# Editing a minibinder against a Saccharibacteria deaminase

The target is a CMP/dCMP-type deaminase domain-containing protein from Candidatus Saccharibacteria.

Target sequence: MKRVEGATLESIREHFEEAAFEARRATCLRAKCGSAIVSRSGVVLGTGFNAPPLGDETQRMCEADFAQDKKPKYDKTCCVHAEWNAALDACANASKDQLEGSRLYFMRVDECGDFTDAGEPYCTVCSRISMQAGVAEFALWNNNGADIYPIDEYNHISYEYFKKHPNARQ

Starting binder sequence: RRPPDPRDREFIDAKFRSLRRAFDSGSLPDAEVLRQVERAIARFRETFGAPPEEFVALARAVDARMRQ

Folding the sequences together gives this model.
């Protein structure tokens, strides 16, 4: 993992803003997430936000304020993840050469549309789909900076996270 | 639906200015500029409605130069 802060962050901040644009359009009632896949040359290859498939609200199963004992278990959500949508978009519209060396940027926004911390690599599905699409790096926003993972490292950490957090397997 | 965040309009306007500069300078191939302009127009339409004429005019200018 490479940490990017300060003046060097400004060269990539616009890509997190790209992901934030998507996140502000997200329809998930629990978390508003967006992603952008960007080529080595700074070209946007794919974008996405988390929402039910094709924006079909009839498929929504989530509620914003479940009681603690009635909260759905993990993996019982109705939304296609922002990362999955971005990967599908990039694969449909970008060449293999453009995806070589590409970076996925993830952003979660709060109810005011402001950046929030992503945390650590935890989603094994997001890592596998990004790897299969040919994405080379995965960038997370944390503590007003970027944590940039090679895709193989992101994948490994997501599996270790899954092993360390038995409830996340559910 | 809730109104778009003002930052979203500022962001997409800046994107168009950047693509205009890339077109004028040749820093990106014209085919790539066209793809990016068309992506931005589609996102504008989905978020705000009808795009400003200057956005459409940029797409036309890029396409015209590609034919030469």
């Amino acid at each position: 993992m490479k940490r990017v802060e300060g003046a060097t962050l400004e060269s990539i901040r616009e890509h997190f803003e790209e992901a934030a644009f998507e996140a502000r359009r997200a329809t998930c009632l629990r978390a508003k997430c967006g992603s952008a896949i960007v080529s080595r040359s700074g070209v946007v290859l794919g974008t996405g936000f988390n929402a039910p498939p094709l924006g079909d609200e009839t498929q929504r199963m989530c509620e914003a304020d479940f009681a603690q004992d009635k909260k759905p278990k993990y993996d019982k959500t109705c939304c296609v993840h922002a990362e999955w949508n971005a990967a599908l978009d990039a694969c449909a519209n970008a060449s293999k050469d453009q995806l070589e060396g590409s970076r996925l940027y993830f952003m979660r926004v709060d109810e005011c549309g402001d950046f929030t911390d992503a945390g650590e690599p935890y989603c094994t599905v997001c890592s596998r789909i990004s790897m299969q699409a040919g994405v080379a790096e995965f960038a997370l926003w944390n503590n007003n900076g970027a944590d940039i993972y090679p895709i193989d490292e992101y994948n490994h950490i997501s599996y270790e996270y899954f092993k360390k957090h038995p409830n996340a397997r559910q | 639906r809730r109104p778009p965040d003002p930052r979203d309009r500022e962001f997409i306007d800046a994107k168009f200015r950047s693509l205009r500069r890339a077109f004028d300078s040749g820093s990106l191939p014209d085919a790539e500029v066209l793809r990016q302009v068309e992506r931005a127009i589609a996102r504008f339409r989905e978020t705000f409605g009808a795009p400003p004429e200057e956005f459409v005019a940029l797409a036309r200018a890029v396409d015209a130069r590609m034919r030469q």

All structures and outcomes here are computed predictions, not experimental measurements.

## 1. Positions 10, 14, 18 and 21

The first candidate makes four edits in the binder's first helix: glutamate 10 to alanine, alanine 14 to methionine, serine 18 to arginine and arginine 21 to glutamate. None of the original residues touches the target steadily.

Predicted affinity rises, and this candidate becomes the current lead. Met14 and Arg18 both pack against the target's Glu14, and Arg18 forms a salt bridge with it, while Ala10 and Glu21 make no steady contact. Engaging this acidic residue probably helps, though no single edit can take the credit.

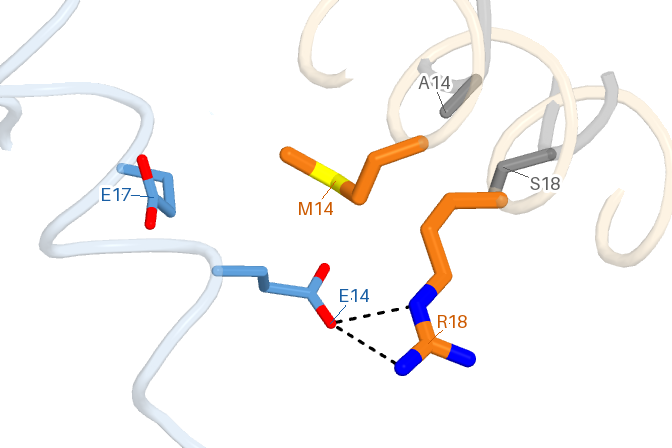
Serine 18 to arginine and alanine 14 to methionine near the target's Glu14 and Glu17, with old side chains gray, new ones orange and target residues blue. Only one of the repeated predictions is pictured each time, with dashes for its possible hydrogen bonds; the text follows the consensus of the predictions, so the two can differ.

## 2. Position 47

In the second helix, the binder's Thr47 packs against the target's Phe21 and hydrogen-bonds to its Arg25. The edit is threonine 47 to tyrosine.

The candidate is expected to be a much weaker binder. Tyr47 touches both target residues but loses the hydrogen bond, suggesting that a bulky ring cannot replace a small, well-placed hydroxyl.

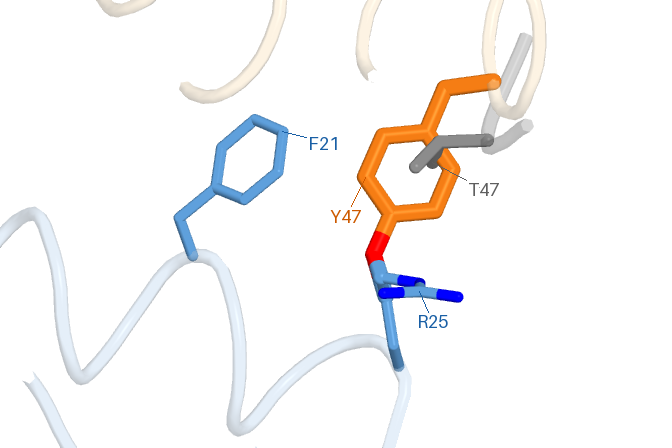
Threonine 47 to tyrosine beside the target's Phe21 and Arg25.

## 3. Position 11

This candidate changes phenylalanine 11 to leucine. In the current lead, the first-helix ring lies against the target's Glu17, Glu18 and Phe21.

The edit is predicted to diminish binding. Leu11 no longer reaches Glu18, and the binder's Glu32 and Arg39 lose contacts with the target's Val43 and Leu45, respectively. Leucine is hydrophobic, but probably covers this surface less well than a flat ring.

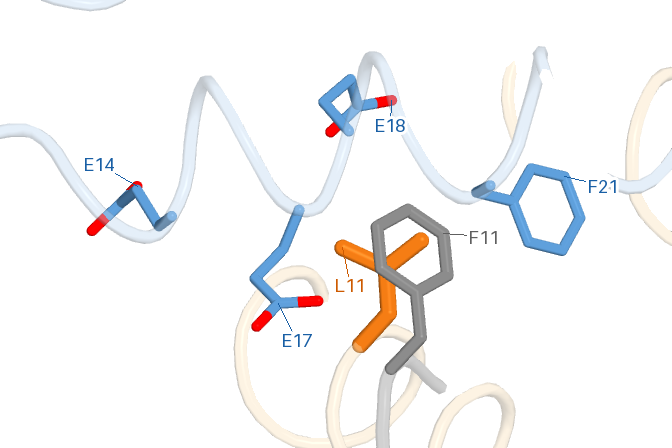
Phenylalanine 11 to leucine with the target's Glu14, Glu17, Glu18 and Phe21.

## 4. Positions 11, 18, 32 and 39

The edits are phenylalanine 11 to serine, arginine 18 to tyrosine, glutamate 32 to leucine and arginine 39 to asparagine. Phe11 packs around the target's Phe21, and Arg18 pairs with its Glu14. In the second helix, Glu32 touches the target's Val43 and hydrogen-bonds to its Gln98, while Arg39 bonds to the target's Leu45 backbone and pairs with its Asp89.

The candidate ranks far lower, and its position on the target cannot be modelled with confidence. Removing anchors from both helices is a likely cause, but their shares cannot be separated.

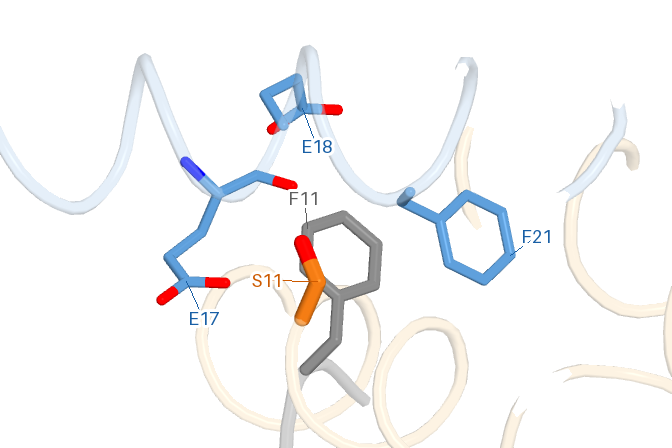
Phenylalanine 11 to serine, laid onto the current lead's pose, with the target's Glu17, Glu18 and Phe21.

## 5. Position 11

Next comes phenylalanine 11 to tryptophan, enlarging the ring that rests on the target's Glu17, Glu18 and Phe21.

Predicted affinity falls. Trp11 keeps those contacts and reaches the target's Glu14, but the binder's Thr47 comes off the target's Phe21. The larger ring may disturb neighboring packing, so touching more of the target is not necessarily a gain.

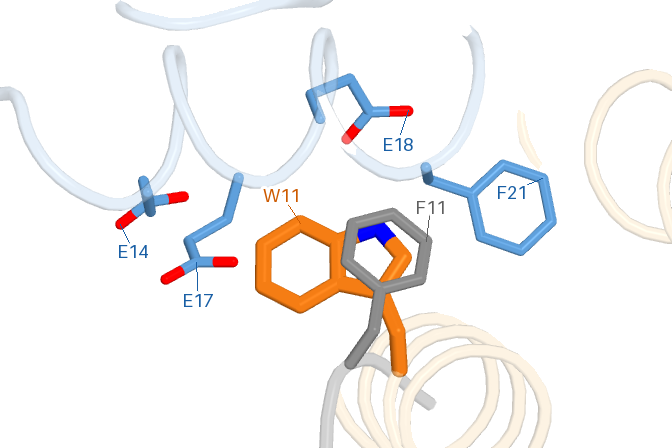
Phenylalanine 11 to tryptophan with the target's Glu14, Glu17, Glu18 and Phe21.

## 6. Position 43

The binder's Arg43, in the second helix, forms salt bridges with the target's Glu18 and Glu22 and packs on its Phe21, but sits near the positive Arg25. The edit is arginine 43 to leucine.

This candidate is predicted to bind more weakly. Leu43 packs against Phe21 and Arg25 without the salt bridges. The binder's Arg39 also loses its backbone hydrogen bond, and its Thr47 leaves Phe21. Pairing with the glutamates apparently outweighs any repulsion from Arg25.

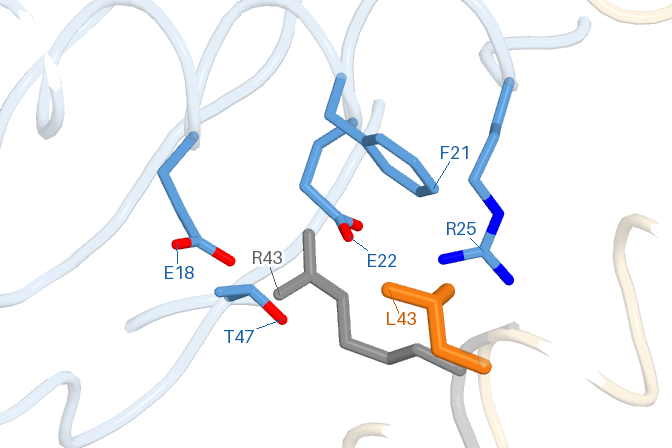
Arginine 43 to leucine among the target's Glu18, Phe21, Glu22, Arg25 and Thr47.

## 7. Position 11

The edit phenylalanine 11 to glutamate replaces the ring that contacts the target's Glu17, Glu18 and Phe21.

Predicted affinity falls sharply, and no reliable bound arrangement emerges. The edit probably costs twice, removing hydrophobic packing and placing a negative charge beside the target's glutamates.

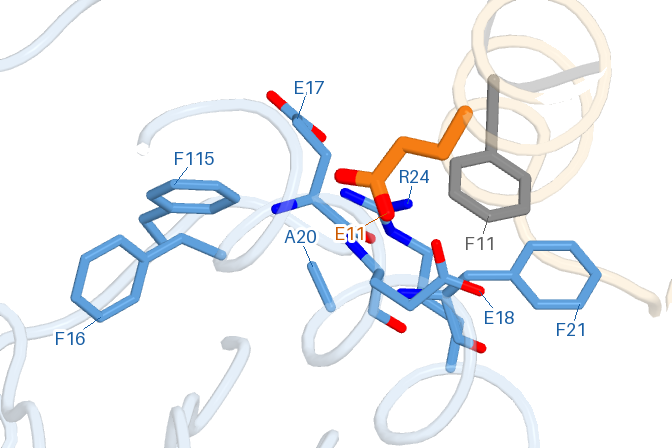
Phenylalanine 11 to glutamate, laid onto the current lead's pose, with the target's Phe16, Glu17, Glu18, Ala20, Phe21, Arg24 and Phe115.

## 8. Positions 15, 28, 43 and 47

This candidate combines lysine 15 to tyrosine, leucine 28 to valine, arginine 43 to tyrosine and threonine 47 to isoleucine. Lys15 pairs with the target's Glu18, Arg43 with its Glu18 and Glu22, and Thr47 bonds to its Arg25. Leu28, in a loop, rests on the target's Val43.

It ranks much lower. Tyr15 only grazes the target's Val44, and Val28 makes no steady contact. Tyr43 and Ile47 still pack on the target's Phe21, and Tyr43 hydrogen-bonds to Glu22. The binder's Arg18 picks up Glu18, but its Glu32, Gln36 and Arg39 lose hydrogen bonds. The remaining packing seems unable to offset the lost polar contacts.

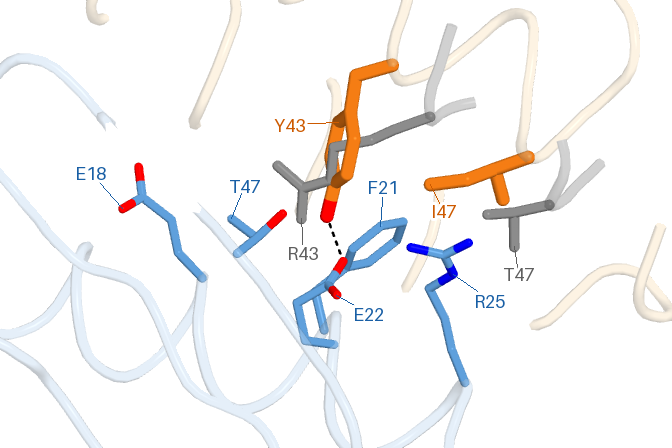
Arginine 43 to tyrosine and threonine 47 to isoleucine with the target's Glu18, Phe21, Glu22, Arg25 and Thr47.

## 9. Position 8

In the current lead, first-helix Asp8 only brushes the target's Phe21. The edit is aspartate 8 to glutamate.

Predicted affinity is essentially unchanged, so the edit is not kept. The longer Glu8 retains the negative charge and packs on Phe21, a contact that appears to add little.

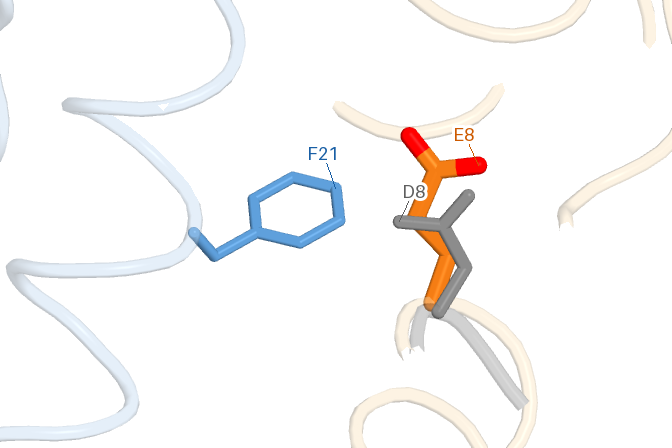
Aspartate 8 to glutamate beside the target's Phe21.

## 10. Positions 11, 32, 46 and 48

The edits are phenylalanine 11 to histidine, glutamate 32 to lysine, glutamate 46 to aspartate and phenylalanine 48 to tyrosine. Both phenylalanines pack on the target's Phe21, Glu32 contacts its Val43 and Gln98, and Glu46 pairs with its Arg25.

A much weaker binder is expected. His11 touches Glu17 and hydrogen-bonds to Glu18 on the target but leaves Phe21. Lys32 trades Gln98 for the target's Ser41, while Asp46 and Tyr48 make no steady contact. The binder's Thr47 also leaves Phe21, and its Gln36 loses a backbone hydrogen bond. Uncovering Phe21 plausibly explains part of the drop.

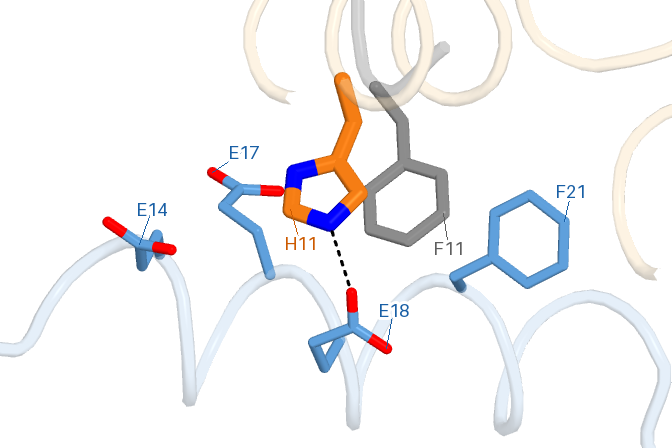
Phenylalanine 11 to histidine with the target's Glu14, Glu17, Glu18 and Phe21.

## 11. Positions 18, 28, 39 and 44

Here the edits are arginine 18 to alanine, leucine 28 to arginine, arginine 39 to isoleucine and phenylalanine 44 to methionine. On the target, Arg18 engages Glu14, Leu28 touches Val43, Arg39 holds Asp89 and the Leu45 backbone, and Phe44 meets Phe21.

Together they are predicted to diminish binding greatly. Arg28 barely reaches Val43, and the other new residues make no steady contact. The binder's Glu32 and Thr47 lose contacts too. The damage probably reflects combined losses of charge pairing and packing.

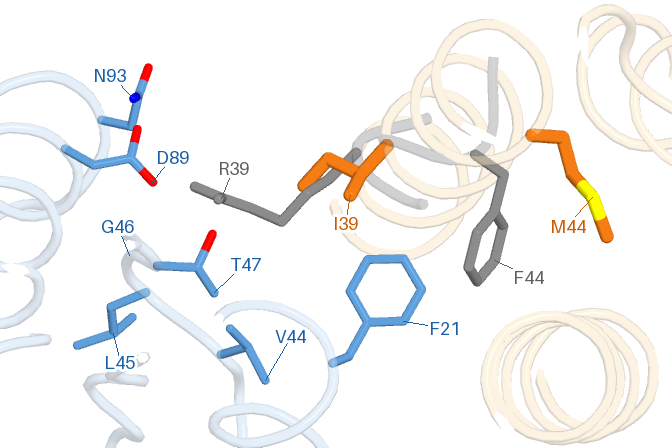
Arginine 39 to isoleucine and phenylalanine 44 to methionine with the target's Phe21, Val44, Leu45, Gly46, Thr47, Asp89 and Asn93.

## 12. Position 8

This candidate changes aspartate 8 to alanine, replacing an acid that lightly touches the target's Phe21.

It ranks lower. Ala8 packs on Phe21, but the binder's Thr47 loses that contact, and its Arg2 comes near the target's like-charged Lys32. Since glutamate is tolerated, negative charge may matter here. Asp8 does pair with the target's Arg24 in the starting model.

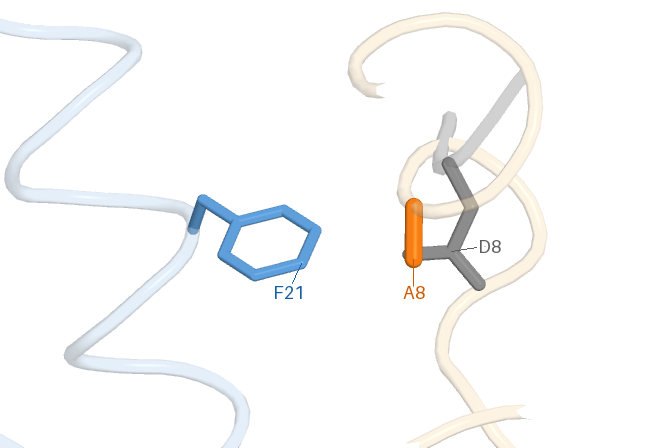
Aspartate 8 to alanine beside the target's Phe21.

## 13. Positions 7, 15, 32 and 39

The edits are arginine 7 to glycine, lysine 15 to arginine, glutamate 32 to glutamine and arginine 39 to histidine. First-helix Arg7 pairs with the target's Asp114 and bonds to the backbone of its Cys112 and Gly113. Lys15, Glu32 and Arg39 engage the target's Glu18, Gln98 and Asp89, respectively.

Predicted affinity drops steeply, and the binder's placement is uncertain. Glycine has no side chain, and histidine is shorter than arginine and mostly neutral, so lost salt bridges are a plausible cause, though no edit is isolated.

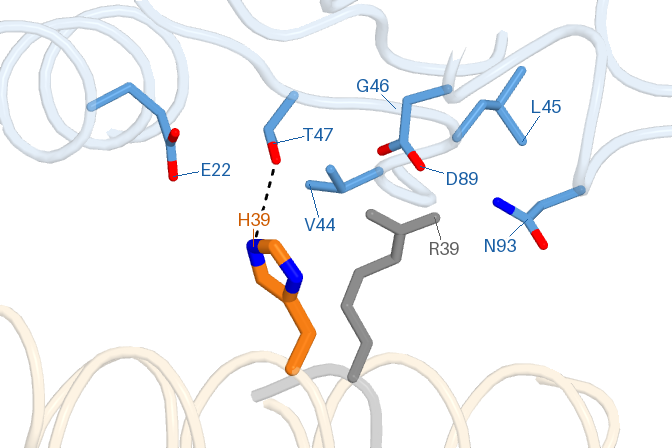
Arginine 39 to histidine with the target's Glu22, Val44, Leu45, Gly46, Thr47, Asp89 and Asn93.

## 14. Position 7

The edit is arginine 7 to lysine. Arg7 grips the target loop from Cys112 to Asp114, while lying against the target's similarly charged Arg24.

The candidate is predicted to bind more tightly and becomes the current lead. Lys7 gives up the Gly113 hydrogen bond but keeps the Cys112 bond and the Asp114 salt bridge. It still packs on Arg24, without the close approach of like charges. Its smaller charged group likely serves the loop with less repulsion.

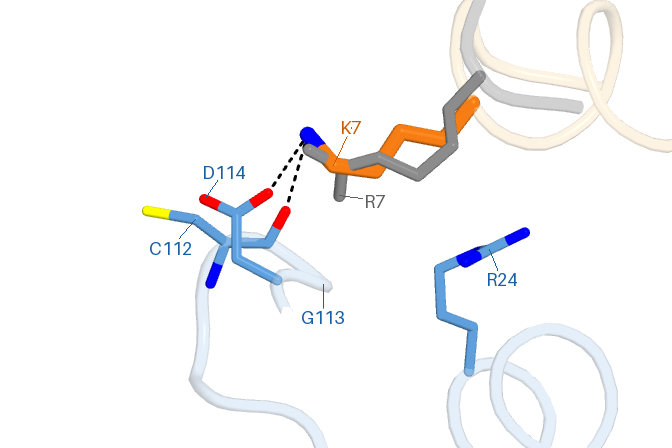
Arginine 7 to lysine with the target's Arg24, Cys112, Gly113 and Asp114.

## 15. Position 11

With Lys7 in place, Phe11 still packs on the target's Glu17, Glu18 and Phe21. The edit is phenylalanine 11 to isoleucine.

The result is expected to be a far weaker binder. Ile11 misses Glu18, while the binder's Asp8 loses its salt bridge with the target's Arg24 and its Arg39 loses the backbone hydrogen bond. Like leucine, isoleucine probably covers too little, and branching close to the backbone may worsen its fit.

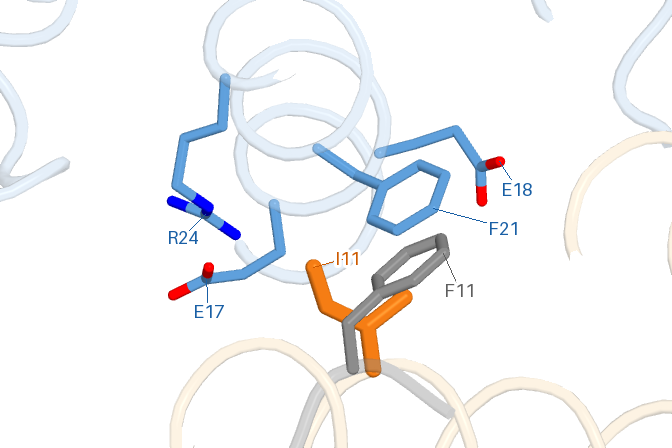
Phenylalanine 11 to isoleucine with the target's Glu17, Glu18, Phe21 and Arg24.

## 16. Positions 1, 7, 18 and 56

This candidate makes the edits arginine 1 to methionine, lysine 7 to arginine, arginine 18 to serine and valine 56 to leucine. Lys7 holds the target's Asp114 loop and Arg18 pairs with its Glu14. Arg1 and third-helix Val56 have no steady target contact.

Predicted affinity falls. Arg7 again crowds the charge of the target's Arg24, Ser18 leaves Glu14, and Met1 and Leu56 make no steady contact. The binder's Asp5 gains a salt bridge with Arg24, but its Phe44 and Phe48 leave the target's Phe21. The outcome fits the preference for lysine at position 7, though other edits may contribute.

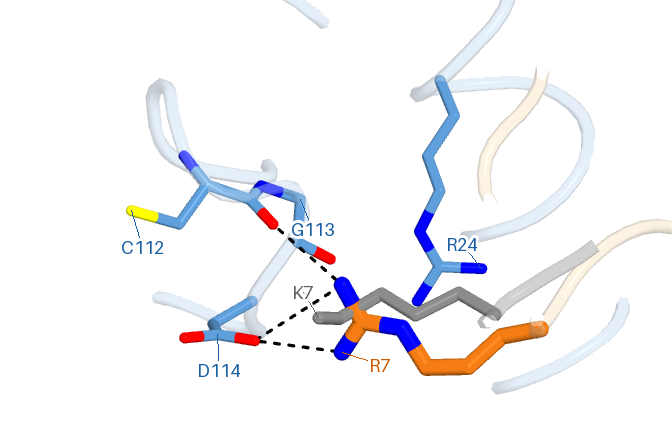
Lysine 7 to arginine with the target's Arg24, Cys112, Gly113 and Asp114.

## 17. Position 48

The binder's Phe48, in the second helix, packs on the target's Phe21. The edit is phenylalanine 48 to leucine.

This candidate is predicted to bind more weakly. Leu48 makes no steady contact, and the binder's Glu46 and Thr47 release the target's Arg25. New contacts from the binder's Asp8 and Arg43 apparently do not compensate. The ring may both reach Phe21 and help position its neighbors.

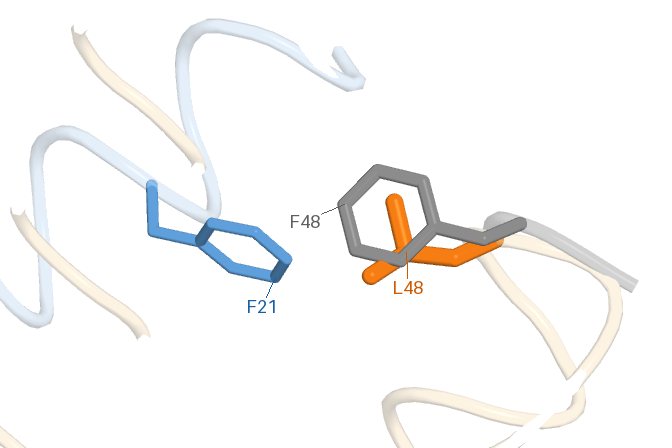
Phenylalanine 48 to leucine beside the target's Phe21.

## 18. Positions 2, 7, 43 and 47

The edits are arginine 2 to tyrosine, lysine 7 to leucine, arginine 43 to histidine and threonine 47 to aspartate. On the target, Arg2 bonds to the Arg24 backbone, Lys7 pairs with Asp114, Arg43 bridges Glu18 and Glu22, and Thr47 contacts Phe21 and Arg25.

The candidate ranks far lower. Tyr2 loses contact, Leu7 touches only Arg24, His43 touches only Arg25, and Asp47 scarcely reaches Arg25. The binder's Arg39 trades its backbone bond for one to the target's Thr47. Losing salt bridges from both helices probably accounts for much of the decline.

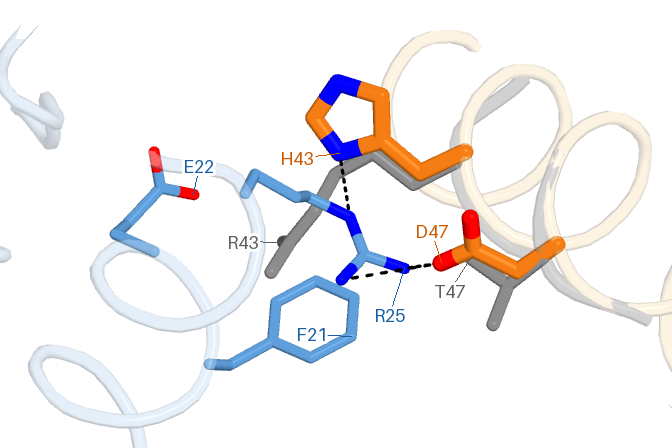
Arginine 43 to histidine and threonine 47 to aspartate, with the old binder laid onto the new pose, near the target's Phe21, Glu22 and Arg25.

## What this target wants from a binder

The best design is candidate 14, which carries the four edits of candidate 1 plus arginine 7 to lysine. It ranks higher than the starting binder, and its interface is predicted with confidence.

Final binder sequence: RRPPDPKDRAFIDMKFRRLREAFDSGSLPDAEVLRQVERAIARFRETFGAPPEEFVALARAVDARMRQ

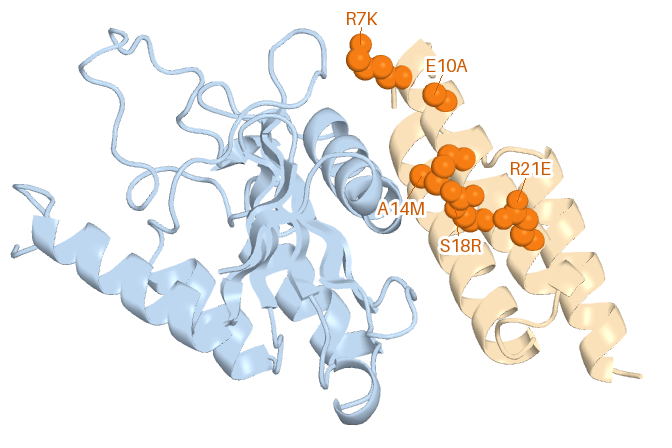
The final complex, with the target pale blue, the binder pale orange and side chains that differ from the start as orange spheres.

The predictions favor aromatic packing around the target's Phe21, supplied by the binder's Phe11, Phe44 and Phe48. Position 11 is especially selective, with phenylalanine outranking every replacement tried. Beside this cluster, the small polar Thr47 suits the target's Phe21 and Arg25.

Around that core, they favor complementary charges. The binder's Lys15, Arg18 and Arg43 meet the target's Glu14, Glu18 and Glu22, with Met14 adding packing. Lysine is preferred to arginine at position 7, between the target's Asp114 and Arg24. Acids at binder positions 8 and 46 face the target's Arg24 and Arg25.

The binder's Leu28, Glu32, Gln36 and Arg39 hold the target's Val43 to Leu45 stretch, Gln98 and Asp89. None is edited alone, so their individual importance is less certain.

The predictions disfavor resizing or charging the side chain at position 11, a bulky ring at 47, leucine at 48, and trading salt bridges for hydrophobic contact. They favor keeping the core intact while reaching unused target charges and easing repulsion at the edges.